# Design review of a nanobody against a cyanobacterial peptidoglycan binding-like domain

The target was a peptidoglycan binding-like domain-containing protein from Cyanophyceae.

Target sequence: MSKYFVPLKEGSTGDAVIMIQENLKYLGFYFGSINGVFCQNTKAAVIKFQKHNTIPADGVVGIATRAALVRYFWN

Starting nanobody, numbered sequentially rather than by an antibody scheme: QVQLQESGGGLVQPGGSLRLSCAASGFTFEYSIMSWVRQAPGEGREWVSSIFVLDGATYYADSVKGRFTIARDNVKNTLYLLMDSLKSDDTAVYYCARLDFSGGLVKKSWGQGTQVTVSS

A model of the two together, with the target as the first chain:
């Protein structure tokens, strides 16, 4: 039931990954394909975004990372 | 087709409360990230709050944290914004908004907005 909002990490797939890739590309952190596959390029982009936002840079899209992405997307 | 219809705005005194509603249709509400965004006269749009509808995780702008509560009703496909301790700075048109990434594109869908005026 909550699987669409579990932390996203290398190996994750699906619509939530597409959303993260689109947000990171829009913000200038991701330059790979928008394919719904959380690969090394997606992880690297997440780490860069996390460092930029002073979030623990573990390459995992959890609650804090999603909050920052949502705020940036709506600005 | 996505439809978002806001209601519940009005004129209220400082310190007052309002509850905004947004009736949603034309998409799978449960899998949506729903947001409130506001626009004061002569200003750009300011993000207010978001909810991941599936698990109920909520996020707030610092300017409203502790005063506003975003909520949803998955049975009625309705998004809410409960606003307490209203200030004149909260005067704005409030938009219900949806982030949609289907089809490989990221799109924002907007309602028509509801006016909130906080004035003595």
């Amino acid at each position: 039931m909550s699987k669409y909002f579990v932390p996203l990490k290398e190996g994750s797939t699906g619509d939530a990954v597409i959303m993260i890739q689109e947000n990171l590309k829009y913000l200038g952190f991701y330059f790979g394909s928008i394919n719904g596959v959380f690969c090394q390029n997606t992880k690297a982009a997440v780490i860069k975004f996390q460092k930029h936002n002073t979030i623990p840079a573990d390459g995992v899209v959890g609650i804090a990372t999603r909050a920052a992405l949502v705020r940036y997307f709506w600005n | 087709q996505v439809q978002l219809q806001e209601s519940g705005g009005g004129l209220v005194q400082p310190g007052g409360s309002l509850r905004l509603s947004c009736a949603a249709s034309g998409f799978t509400f449960e899998y949506s990230i729903m947001s409130w965004v506001r626009q004061a006269p002569g200003e750009g749009r300011e993000w207010v709050s978001s909810i991941f509808v599936l698990d109920g995780a909520t996020y707030y702008a610092d300017s409203v944290k502790g005063r506003f509560t975003i909520a949803r009703d998955n049975v009625k496909n309705t998004l809410y914004l409960l606003m307490d301790s209203l200030k004149s700075d909260d005067t704005a048109v409030y938009y219900c908004a949806r982030l949609d990434f289907s089809g490989g594109l990221v799109k924002k869908s907007w309602g028509q907005g509801t006016q909130v005026t906080v004035s003595s």

All structures and outcomes here were predicted by computer, and none was tested in the laboratory.

1. F52→W/L54→W, both in CDR2, was predicted to be neutral. Neither this candidate nor the starting design could be placed reliably on the target, so there were no contacts to compare. The starting design remained the reference, meaning the best design so far and the basis of the next candidate.

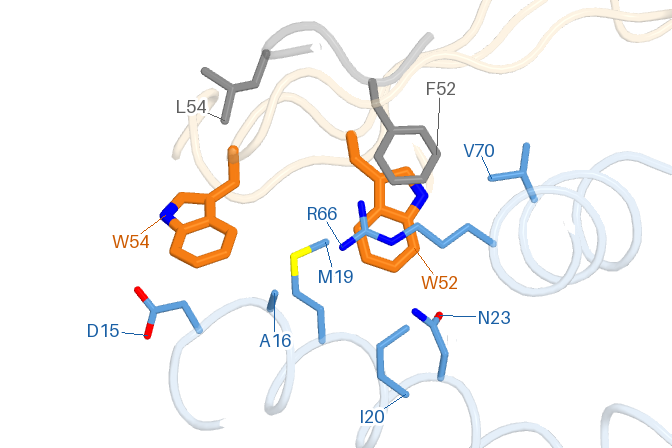
F52→W/L54→W, with old side chains in gray, new ones in orange and target residues, including D15, M19, R66 and V70, in blue. The close-ups each come from a single predicted structure, whose polar contacts are dashed; a bond that most other predictions lack is treated as absent in the text.

2. E30→V, in CDR1, scored level with the reference. Replacing an acidic side chain with a small hydrophobic one left the binding position just as uncertain, and the change was dropped.

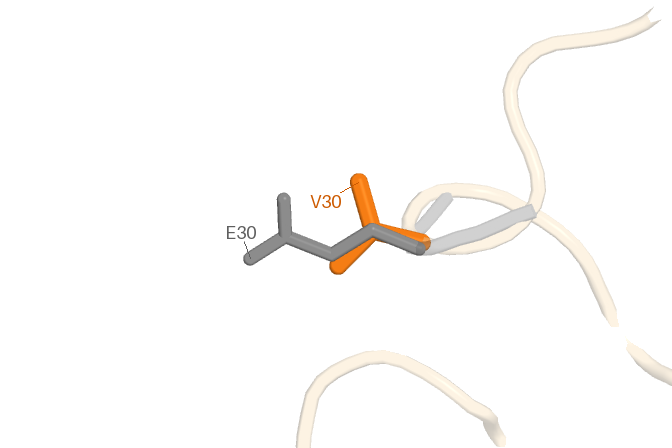
E30→V, with the old binder laid onto the new pose and no target residue near enough to draw.

3. V106→L, in CDR3, gave a large predicted gain. The nanobody now took up a well-defined position, with L106 lying against target Y26. Leucine reaches one carbon farther than valine, which may have let it meet the aromatic ring and steady the loop. This candidate became the reference.

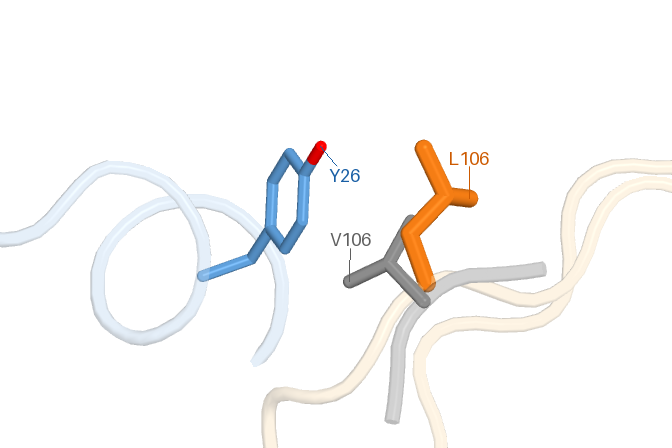
V106→L beside target Y26, with the old binder laid onto the new pose.

4. Y31→F/A57→S, in CDR1 and CDR2, scored below the reference and was not kept. Y31 had rested against target D15 and hydrogen-bonded to it, whereas phenylalanine, lacking the hydroxyl, only grazed it. A57 had packed against target F5, but the more polar serine made only marginal contact with target F5 and R66. Binder I33 and F52 gained contact with target M19, and F52 lost target R66. Either change could have been responsible for the result.

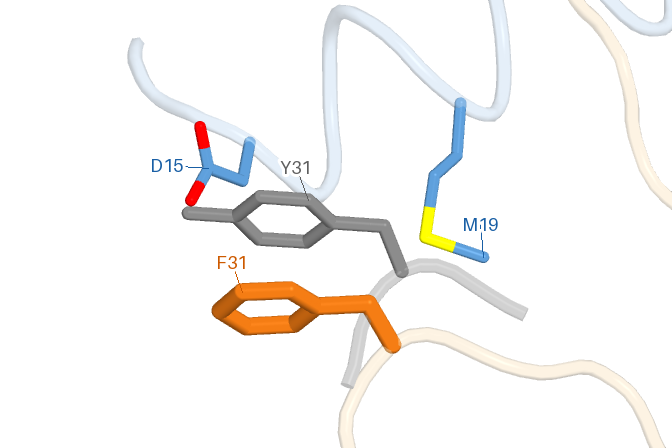
Y31→F with target D15 and M19.

5. S102→N/G104→D, both in CDR3, was predicted to be deleterious and was dropped. S102 had brushed target E22, and G104 had lightly touched target E22, K25, Y26 and I34. Neither replacement held a steady contact. Elsewhere, binder F52 gained target M19 and binder Y59 gained target V70, while binder A57 lost target F5. An aspartate near E22 may have brought both crowding and charge repulsion, although its effect was not separated from that of the asparagine.

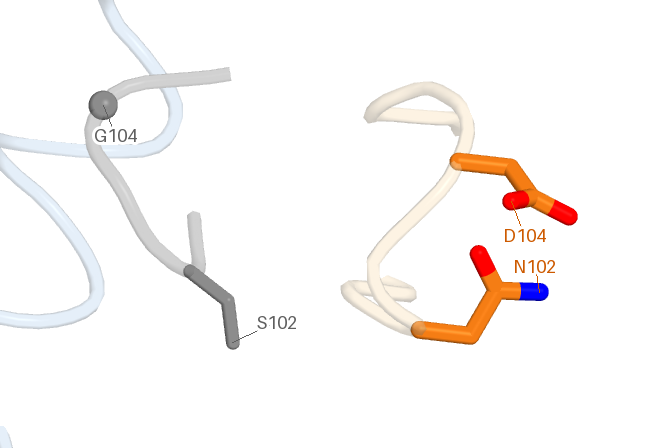
S102→N/G104→D, with the old binder laid onto the new pose and no target residue within drawing range.

6. F52→Y left predicted affinity about unchanged. Tyrosine preserved the ring's packing against target R66 and V70, added target M19 and formed a hydrogen bond to target N23. The site appeared to have room for a hydroxyl, but the new bond may only have repaid the cost of taking that group out of water. The reference kept F52.

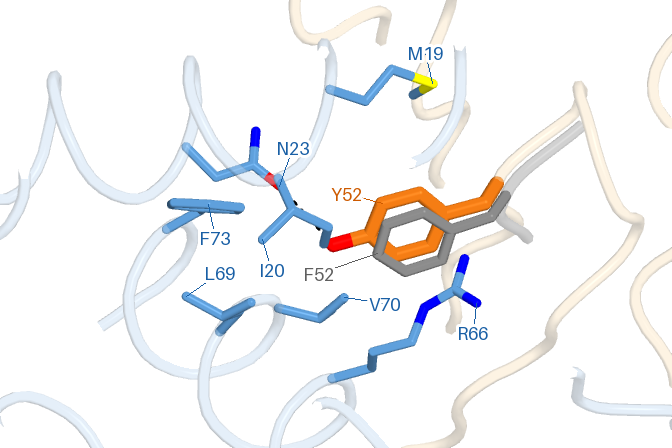
F52→Y among target residues including M19, N23, R66 and V70.

7. T58→L/G104→V, in CDR2 and CDR3, produced a large predicted loss and was discarded. In the reference, T58 had only skimmed target M1 and S2, and G104 had done the same at the target patch around E22. With both replaced, the nanobody no longer had a reliable placement. One or both positions seemed to matter more than such light contacts implied, perhaps because a branched side chain did not fit where glycine had been.

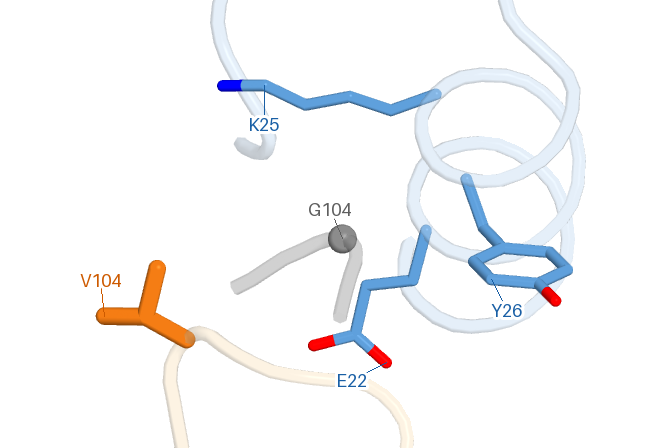
G104→V with target E22, K25 and Y26, the candidate laid onto the reference's pose.

8. S35→K/L106→D, in CDR1 and CDR3, decreased predicted affinity. S35 had packed against target W74 and hydrogen-bonded to it, while lysine merely brushed target Y72 and F73. Aspartate at 106 gave up the contact with target Y26. The whole nanobody shifted: its W47, A57 and Y59 lost target V70, F5 and R66, respectively, and Y59 moved onto V70. Each change put a charge where the binder had met an aromatic side chain, so either could have done the harm. Neither was kept.

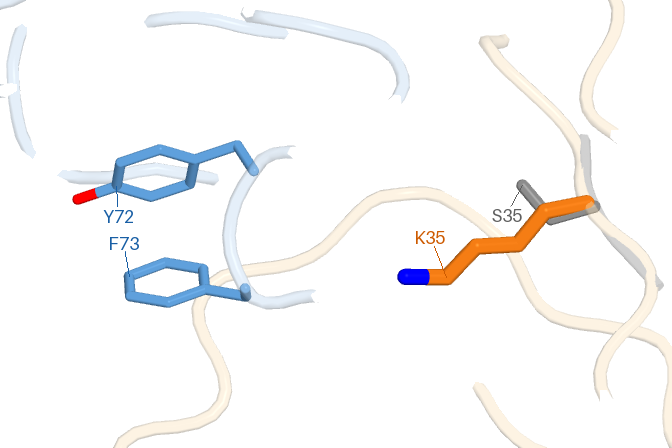
S35→K with target Y72 and F73, the old binder laid onto the new pose.

9. F52→R scored far below the reference and was rejected. Phenylalanine had lain against target R66 and V70, whereas arginine left no dependable model of the complex. A positive charge was probably unwelcome between another arginine and a hydrophobic valine. Together with the tolerated tyrosine, this suggested that the site suited an uncharged ring.

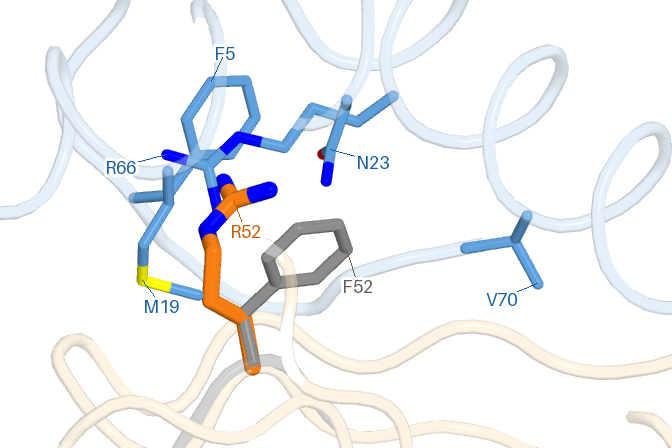
F52→R with target residues including M19, R66 and V70, the candidate laid onto the reference's pose.

10. F29→N/S102→G, in CDR1 and CDR3, was predicted to be beneficial. Direct contacts did not explain this, since position 29 had no steady partner before or after and position 102 still only grazed target E22. Nearby, binder Y31 gained packing against target I18 and M19, and binder E30 came close to the like-charged target D15. Binder S50 and A57 lost target V70 and F5, respectively. The loops may have settled more favorably overall, but neither change could be credited alone. Both entered the reference.

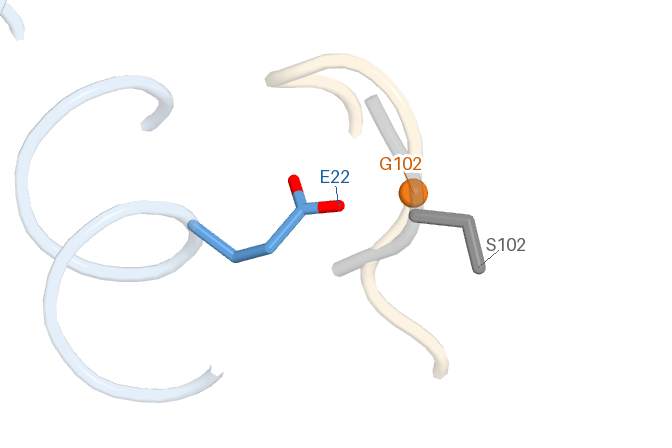
S102→G beside target E22.

11. L54→V increased predicted affinity and was carried forward. Valine touched the same target residues as leucine, the helical D15, A16 and M19. The differences lay elsewhere: binder E30, I33 and S50 gained packing against target D15, M19 and V70, respectively, while binder Y59 lost V70. The shorter side chain may have covered the same patch while letting its neighbors draw closer.

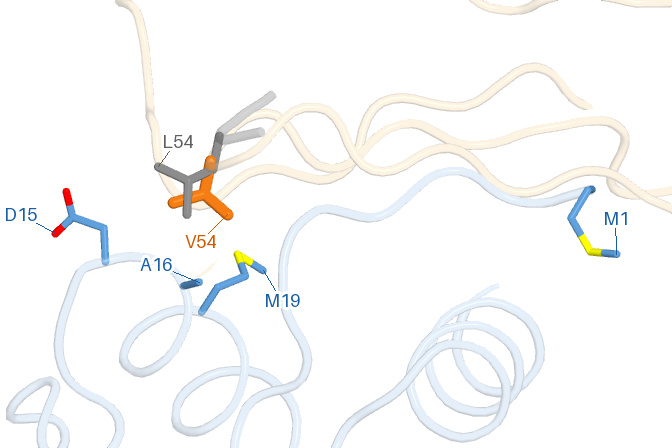
L54→V with target M1, D15, A16 and M19.

12. E30→L/T58→H scored above the reference and replaced it. Leucine kept the packing against target D15 while removing a negative charge from beside that aspartate. T58 had by now been making hydrogen bonds to target S2 and K3, all involving backbone atoms, and histidine held no steady contact at all. Binder I33 also lost target M19. Relief of the charge repulsion was the likelier source of the gain, although the two changes were not tested separately.

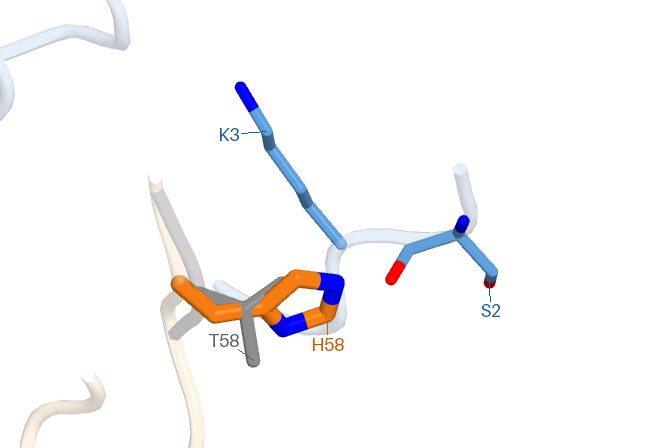
T58→H with target S2 and K3.

13. G104→V, this time alone, caused a large decrease in predicted affinity and was dropped. In the reference, the backbones of binder G103 and G104 both hydrogen-bonded to target E22. With valine both bonds disappeared, and position 104 had no steady partner, although binder I33 regained target M19. Glycine probably allowed a close approach or a backbone shape that larger residues could not match. This reading also fitted the losses in candidates 5 and 7.

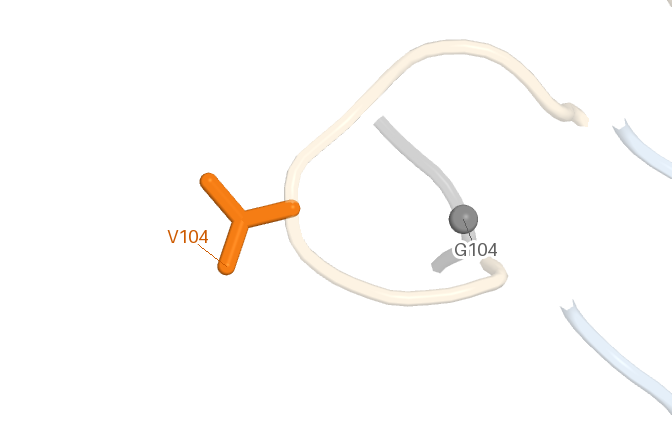
G104→V, with the old binder laid onto the new pose and no target residue close enough to show.

14. A57→G was predicted to be neutral, and the reference kept alanine. Without the methyl group, packing against target F5 faded to a light touch on target F5 and R66, while binder I33 picked up target M19. The F5 contact therefore seemed to be worth little, and its loss alone was unlikely to explain candidate 4.

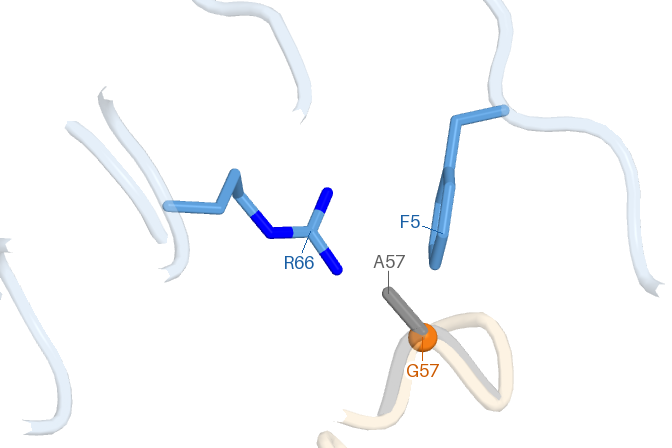
A57→G with target F5 and R66.

15. F101→Y/L106→I, both in CDR3, brought a large predicted loss and was not kept. F101 had packed against target M19, E22, Y26 and F73. Tyrosine retained the first two and added target N23, but lost both aromatic partners. Isoleucine at 106 still met target Y26 and also reached F73, while binder I33 traded target F73 for M19. The hydroxyl may have displaced the ring from a largely hydrophobic site, or isoleucine, branched near the backbone like the original valine, may have altered the loop. The pair did not distinguish these explanations.

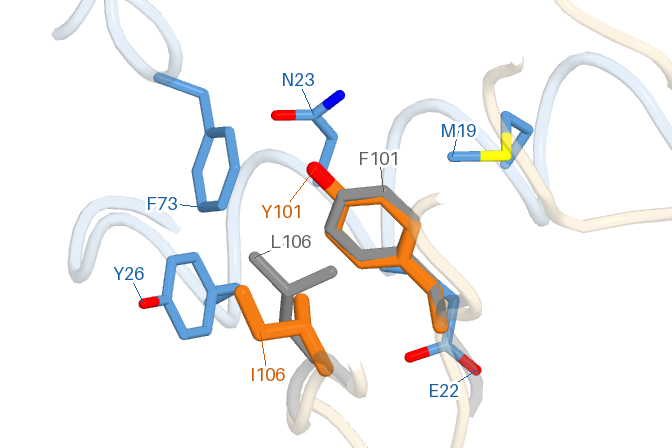
F101→Y/L106→I with target M19, E22, N23, Y26 and F73.

16. Y31→F/H58→T scored about the same as the reference, which stayed in place. Phenylalanine lost the hydrogen bond to target D15 but kept the packing against target D15, I18 and M19. The restored threonine only skimmed target M1, S2 and K3. Unless the two effects canceled, neither the hydroxyl nor the histidine contributed much here, which supported leucine as the useful change in candidate 12. The hydroxyl may have mattered more in candidate 4, before the ring had I18 and M19 to rest on.

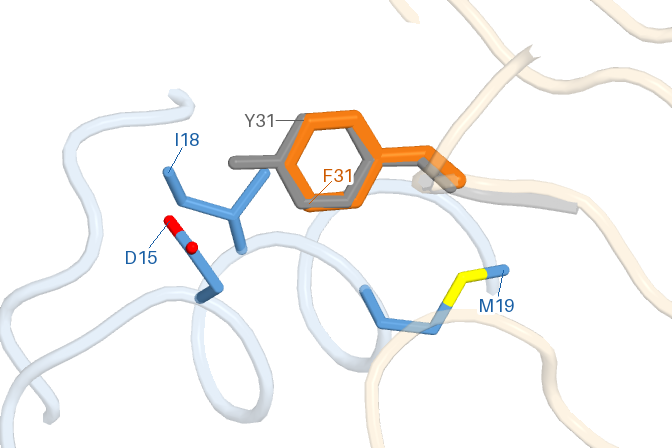
Y31→F with target D15, I18 and M19.

17. Y31→M/G102→R gave neither a predicted gain nor a loss, and was not adopted. Methionine covered target D15, I18 and M19 without the hydrogen bond, again suggesting that hydrophobic packing was enough at this position. Arginine, like glycine, only grazed target E22 and formed no salt bridge despite their opposite charges. Binder I33 and Y59 added contacts with target M19 and S2, respectively, to no net benefit.

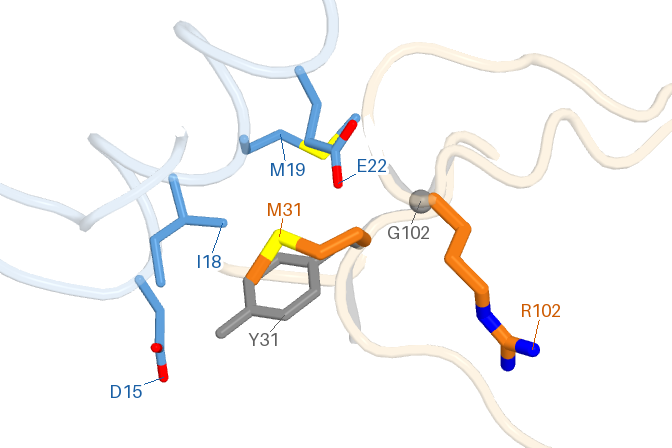
Y31→M/G102→R with target D15, I18, M19 and E22.

The best design overall was candidate 12, which differed from the start by F29→N/E30→L/L54→V/T58→H/S102→G/V106→L. It scored far above the starting nanobody, and its interface was predicted with confidence.

Final sequence: QVQLQESGGGLVQPGGSLRLSCAASGFTNLYSIMSWVRQAPGEGREWVSSIFVVDGAHYYADSVKGRFTIARDNVKNTLYLLMDSLKSDDTAVYYCARLDFGGGLLKKSWGQGTQVTVSS

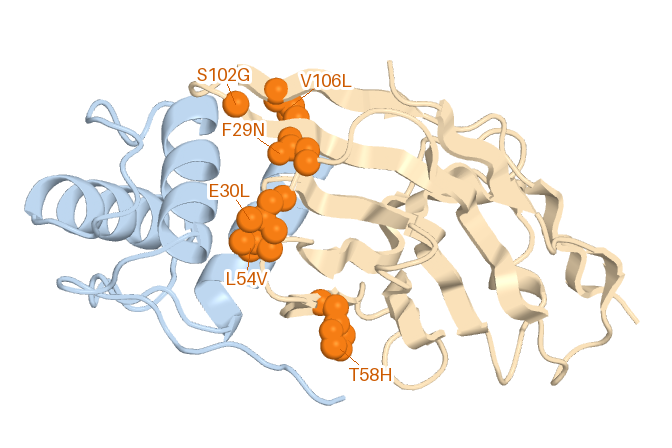
The whole final complex, with the target in pale blue, the binder in pale orange and side chains that differ from the start as orange spheres.

The predictions favored a mostly hydrophobic binder surface laid across the target's helices, with a few polar anchors. In CDR3, that meant leucine at 106 against target Y26, phenylalanine at 101 against target M19, E22, Y26 and F73, and glycines at 103 and 104 offering their backbones to target E22. Around target D15 and M19, they favored valine over leucine at binder position 54, a sizable hydrophobic side chain at 31 and probably an uncharged one at 30. Binder position 52 accepted phenylalanine or tyrosine against target M19, R66 and V70.

Other parts of the modelled interface were tested little or not at all. Target W74 was surrounded by binder S35, A97 and L99 and the framework residues V37, W47 and W110, with S35 supplying a hydrogen bond. Binder D55 formed a salt bridge with target R66, and binder Y59 lay along target I63, R66 and A67. Binder I33 and S50 covered target F73 and V70, respectively.

Among binder changes, the predictions weighed most clearly against arginine at 52 and valine at 104, and no candidate that replaced G104 escaped a loss. They also disfavored S35→K/L106→D, Y31→F/A57→S and, strongly, the conservative-looking F101→Y/L106→I, each judged as a pair. Positions 57, 58 and 102 tolerated some variation. Overall, the predictions rewarded well-fitted hydrophobic side chains and a CDR3 backbone close to the target more consistently than side-chain hydrogen bonds.